# Mutating a minibinder against an NlpC/P60 protein

The target was an NlpC/P60 domain-containing protein from Streptosporangiaceae, possibly a single domain of it.

Target sequence: MPRTEAAPKAESIGRREPEAGNPGEIAVAAAKSWLGTPYTWGGGNGKGPSRGVGRGAGRIGFDCSGLMMAAWAKAGVNLAHYTGTQIRQGRPVAIKDLRPGDLMFFGGTRAHPAHVGMYIGAGTMIHAPKTGDVVRKVNVLNSKHYMSIFRGATRPSSTN

Starting 63-residue minibinder: QEYYTKEEEFLSVMKFIADQVLAAKKGITSYKDIEFMIENLPGFSEEEKKILRDFVKLAKKLQ

The site consisted mostly of target loops, including W41, a glycine-rich stretch from G52 to A57, the segment from N78 to Y82, Q89 and H112. Helical residues T85 and R88 completed it.

All structures and binding effects described here, however plausible, were computed rather than measured. Each variant was built on and compared with the working design, the best one so far, and its mutations were kept only if they improved on it.

## I28L

Binder loop residue I28 rested against target N78 and A80, and its backbone hydrogen-bonded to Q89. Leucine here was predicted to be deleterious. It retained only N78, and binder Y4 also traded target G54 and R55 for A57. Isoleucine's branching near the backbone probably helped seat the loop.

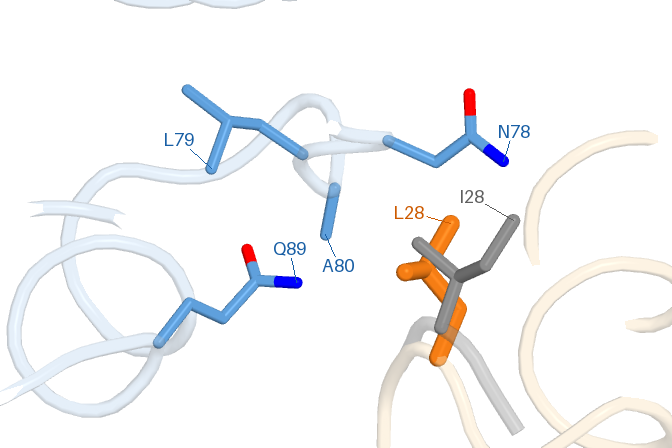
I28L near target N78, A80 and Q89, with the old side chain gray, the new one orange and target residues blue. The close-ups each come from a single predicted structure, whose polar contacts are dashed; the text counts only contacts that most of the models share.

## S12H and I28L

This variant paired I28L with a mutation of S12 in binder helix 1, which touched target V53 and hydrogen-bonded to the G54 backbone. The pair was expected to reduce affinity sharply. No reliable binding arrangement emerged. Since I28L alone had cost less, histidine may have been too bulky for the serine's place.

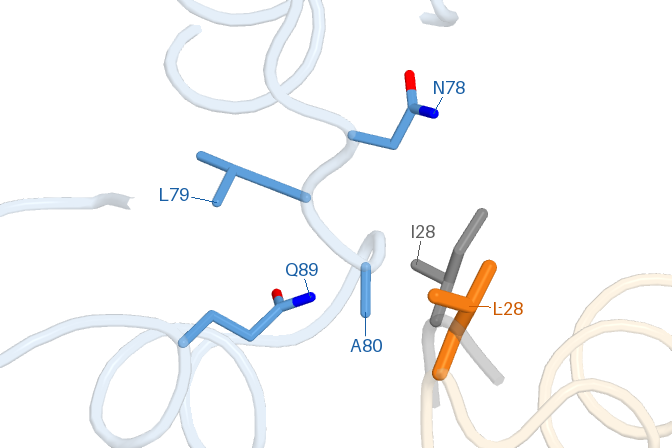
I28L beside target N78, L79, A80 and Q89.

## D33L and F36S

In binder helix 2, D33 touched target Y82, hydrogen-bonded to T85 and formed a salt bridge with R88, while F36 lay against Y82 and H112. Replacing both was predicted to be strongly deleterious. The binder could not be placed with confidence. Losing the charge, the ring or both could have been responsible.

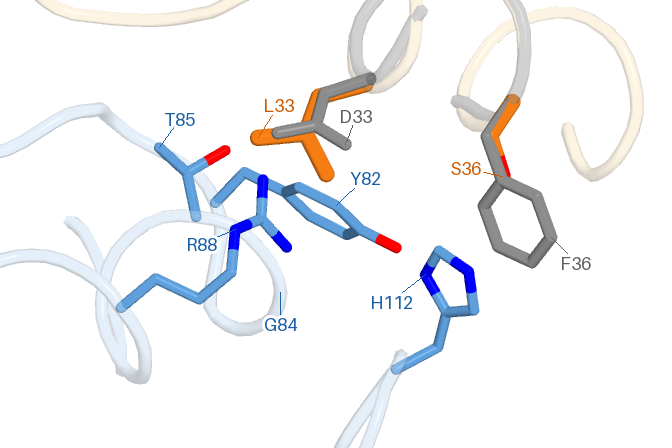
D33L and F36S overlaid on the working design's pose, with target Y82, T85, R88 and H112.

## F36V

Valine alone replaced the binder ring that met target Y82 and H112. Affinity was expected to fall. V36 reached H112 but not Y82, and binder Y4 lost part of its hold. A short, branched side chain seemed a poor substitute for a flat ring.

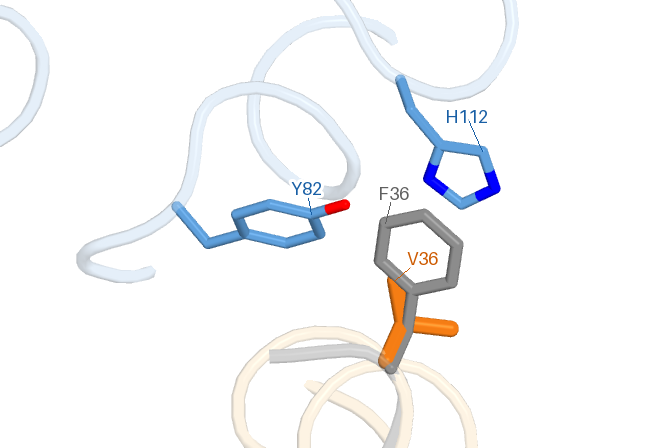
F36V with target Y82 and H112.

## F36E and A59G

The same ring became glutamate, while A59 in binder helix 3, which had no lasting target contact, became glycine. The predicted effect was deleterious. E36 touched and hydrogen-bonded to target H112 but lost Y82. Binder V13 moved from target V53 to W41, and binder P42 lost W41. The new bond apparently did not compensate, although glycine may also have weakened its helix.

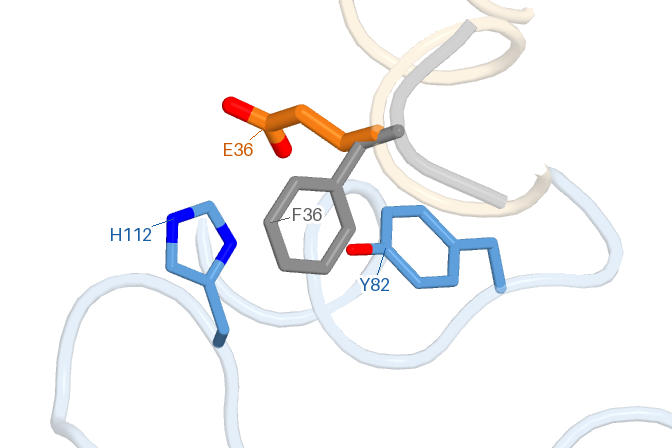
F36E next to target Y82 and H112.

## Y4Q and Q20D

Binder Y4 lay against target G54 and R55 and hydrogen-bonded to the R55 backbone, whereas binder Q20 only grazed target H81. Together, these mutations were expected to reduce affinity greatly. The modelled complex was too uncertain for contacts to explain the loss or distinguish the two mutations.

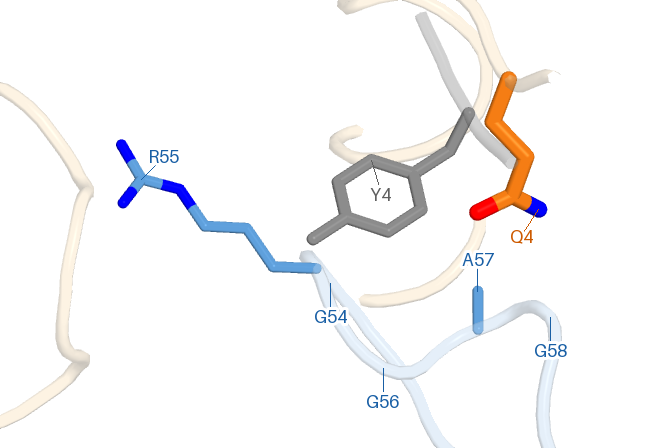
Y4Q by target G54, R55 and A57.

## Y4D and M37Q

Y4, the binder tyrosine on target G54 and R55, now became aspartate, and binder M37, which leaned on target Y82, became glutamine. This combination was predicted to be beneficial and became the working design.

D4 made no persistent target contact. Q37 kept Y82 and added a hydrogen bond to the target H81 backbone, while binder F16 gained target G42. Glutamine's amide may have suited the exposed backbone, or the added negative charge may have suited the region around target R55. Neither mutation was tested alone.

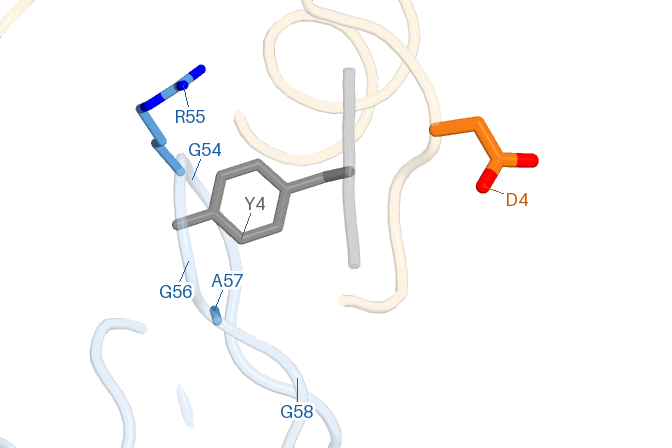
Y4D alongside the target loop from G54 to G58.

## E9D and F36L

In the new working design, binder E9 touched target G54 and R55, forming a salt bridge with the latter, and binder F36 touched H112. The double mutation was expected to reduce affinity. D9 kept G54 but exchanged the salt bridge for a hydrogen bond to the R55 backbone, and L36 met Y82 instead of H112. Either the shorter acid or the missing ring could have accounted for the loss.

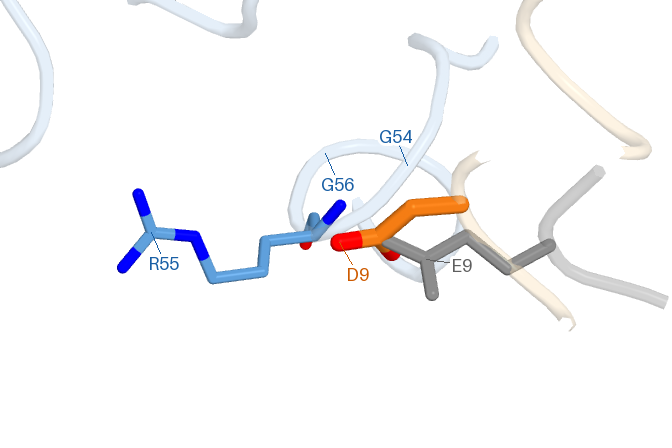
E9D with target G54, R55 and G56.

## F36H and E47S

Histidine replaced binder F36 at target H112, and serine replaced E47, a helix 3 residue without a regular target partner. The variant was predicted to be neutral and was not kept. H36 preserved the H112 contact and S47 stayed unengaged, suggesting that a more polar ring could stand in for phenylalanine.

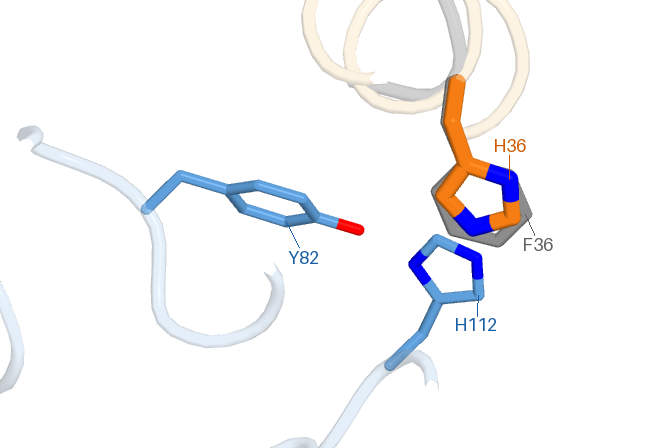
F36H beside target Y82 and H112.

## Y3F and S12D

Binder Y3 and S12 hydrogen-bonded to the target backbone at G52 and G54, respectively, and S12 also touched V53. Mutating both was predicted to be deleterious. Both bonds vanished, though D12 still touched V53. The binder shifted, and its L41 left target W41. Neither new side chain offered a hydroxyl to donate a hydrogen bond, which probably mattered along this loop.

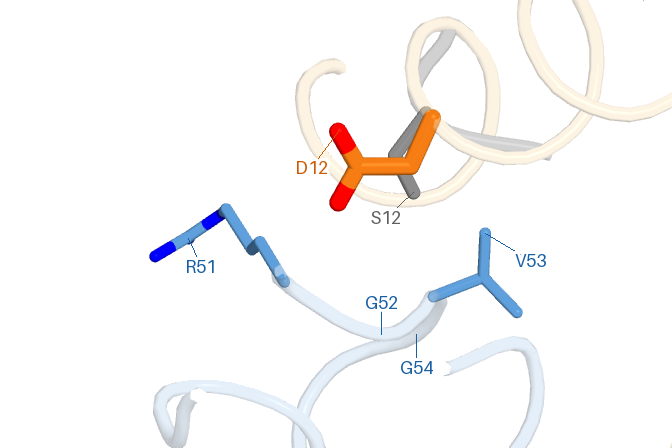
S12D near target G52, V53 and G54.

## G43D

Binder loop residue G43 had no stable contact with the target. Aspartate there was expected to leave affinity about unchanged, so glycine stayed. D43 did form a salt bridge with target R55, but such pairs often barely repay the cost of shedding water, as may have happened here.

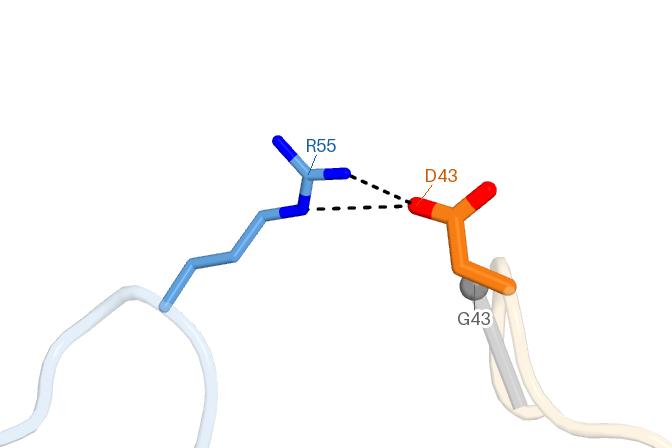
G43D with target R55.

## L22E

L22 in binder helix 1 lay outside the interface. The prediction for glutamate was neutral, and the mutation was dropped. E22 found no target partner either, which likely explained the indifference.

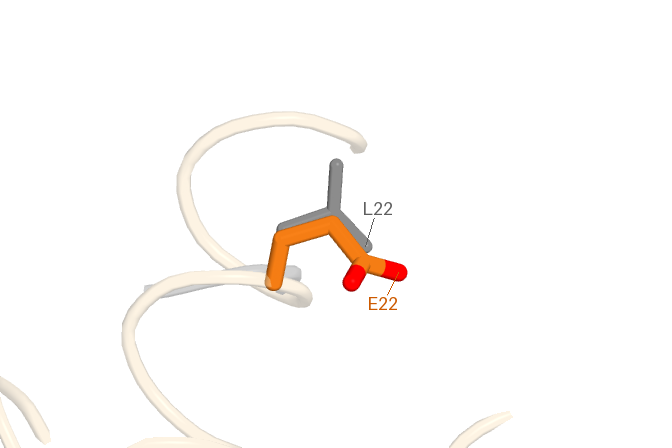
L22E, with no target residue near enough to draw.

## V13A

Binder V13, also in helix 1, sat against target V53. Trimming it to alanine was expected to enhance affinity greatly, and V13A joined the working design.

A13 only brushed V53, but binder F44 now settled on target V53 and G54, and binder F36 regained Y82. Meanwhile, binder S12 lost V53 and F16 lost G42. The smaller side chain probably made room for the F44 ring to reach the target loop, showing how a residue in contact can still obstruct a better fit.

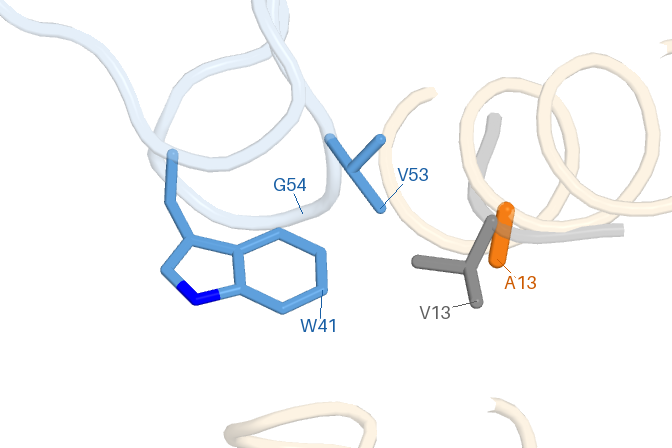
V13A among target W41, V53 and G54.

## P42I and F44Y

In the binder loop, P42 rested on target W41, and F44 on V53 and G54. Changing both was predicted to be deleterious. I42 scarcely reached W41, Y44 swapped its packing for a hydrogen bond to the G54 backbone, and binder E9 lost its packing against R55. Snug nonpolar contact seemed worth more here than the added bond, though the two mutations were not separated.

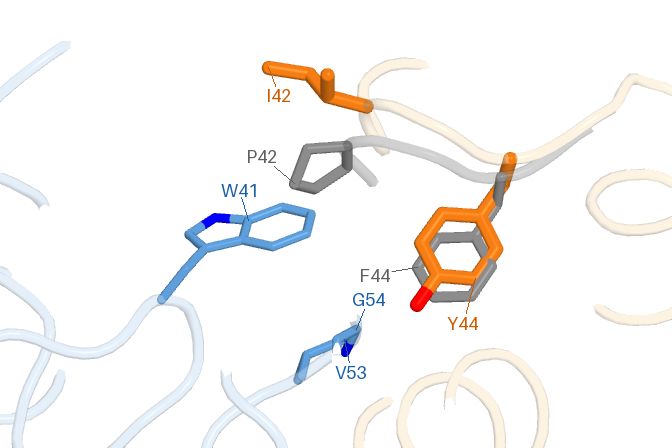
F44Y and P42I with target W41, V53 and G54.

## S12V

Binder S12 still hydrogen-bonded to the target G54 backbone. A large drop in affinity was predicted with valine. V12 touched target R51 and V53, and binder F16 regained G42, but the serine's bond was gone. Binder E9 also lost G54, and I28 lost its bond to Q89. This single mutation pointed to a need for a small hydrogen-bond donor, consistent with the histidine and aspartate variants.

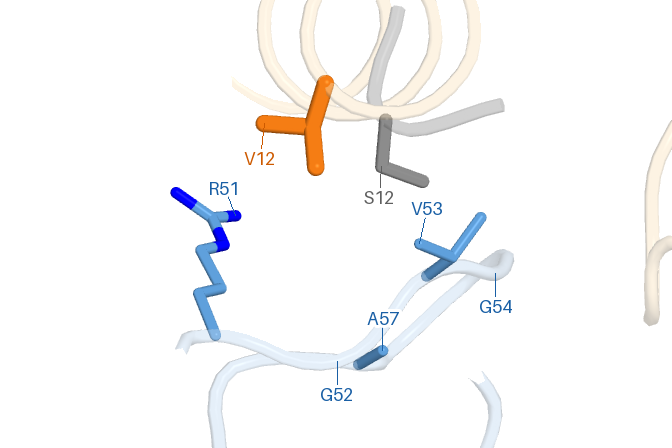
S12V near target R51, V53 and G54.

## F36H and Q37M

Binder F36 touched target Y82 and H112, while Q37 touched Y82 and hydrogen-bonded to the H81 backbone. Combining histidine with the original methionine was predicted to be neutral, leaving the working design unchanged. Both positions kept their packing and binder F16 gained target G42, but the H81 bond disappeared. That bond therefore seemed dispensable, a caution against crediting it for the earlier gain.

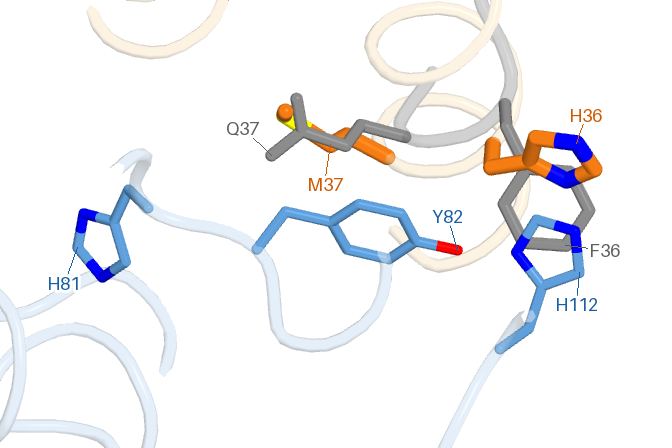
F36H and Q37M beside target H81, Y82 and H112.

## The final design: Y4D, V13A and M37Q

The best design overall carried these three mutations. Its interface was modelled with confidence, and it was expected to bind far better than the starting minibinder.

Final sequence: QEYDTKEEEFLSAMKFIADQVLAAKKGITSYKDIEFQIENLPGFSEEEKKILRDFVKLAKKLQ

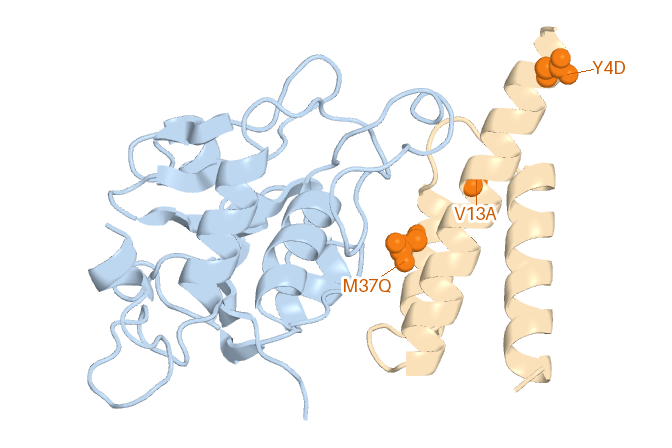
The final complex, with the target pale blue, the binder pale orange and the side chains changed by Y4D, V13A and M37Q as orange spheres.

## What the target wanted from a binder

Along the target's V53 to R55 stretch, the predictions favored a close fit: a hydroxyl at binder position 12, a small side chain at 13, phenylalanine at 44 and, less certainly, glutamate at 9. At target Y82 and H112, they favored a flat ring at binder position 36, either phenylalanine or histidine, with glutamine or methionine at 37.

Binder I28 was preferred over leucine against target N78 and A80. Acidic D33 paired with target T85 and R88, and nonpolar P42 with W41, though neither was mutated alone. Binder F16, T29 and L41 also carried contacts but were never varied.

The predictions argued against replacing S12 or I28, removing the ring at 36, or giving up packing for a polar bond. A new salt bridge at binder position 43 brought no expected gain, whereas making room at 13 brought a large one.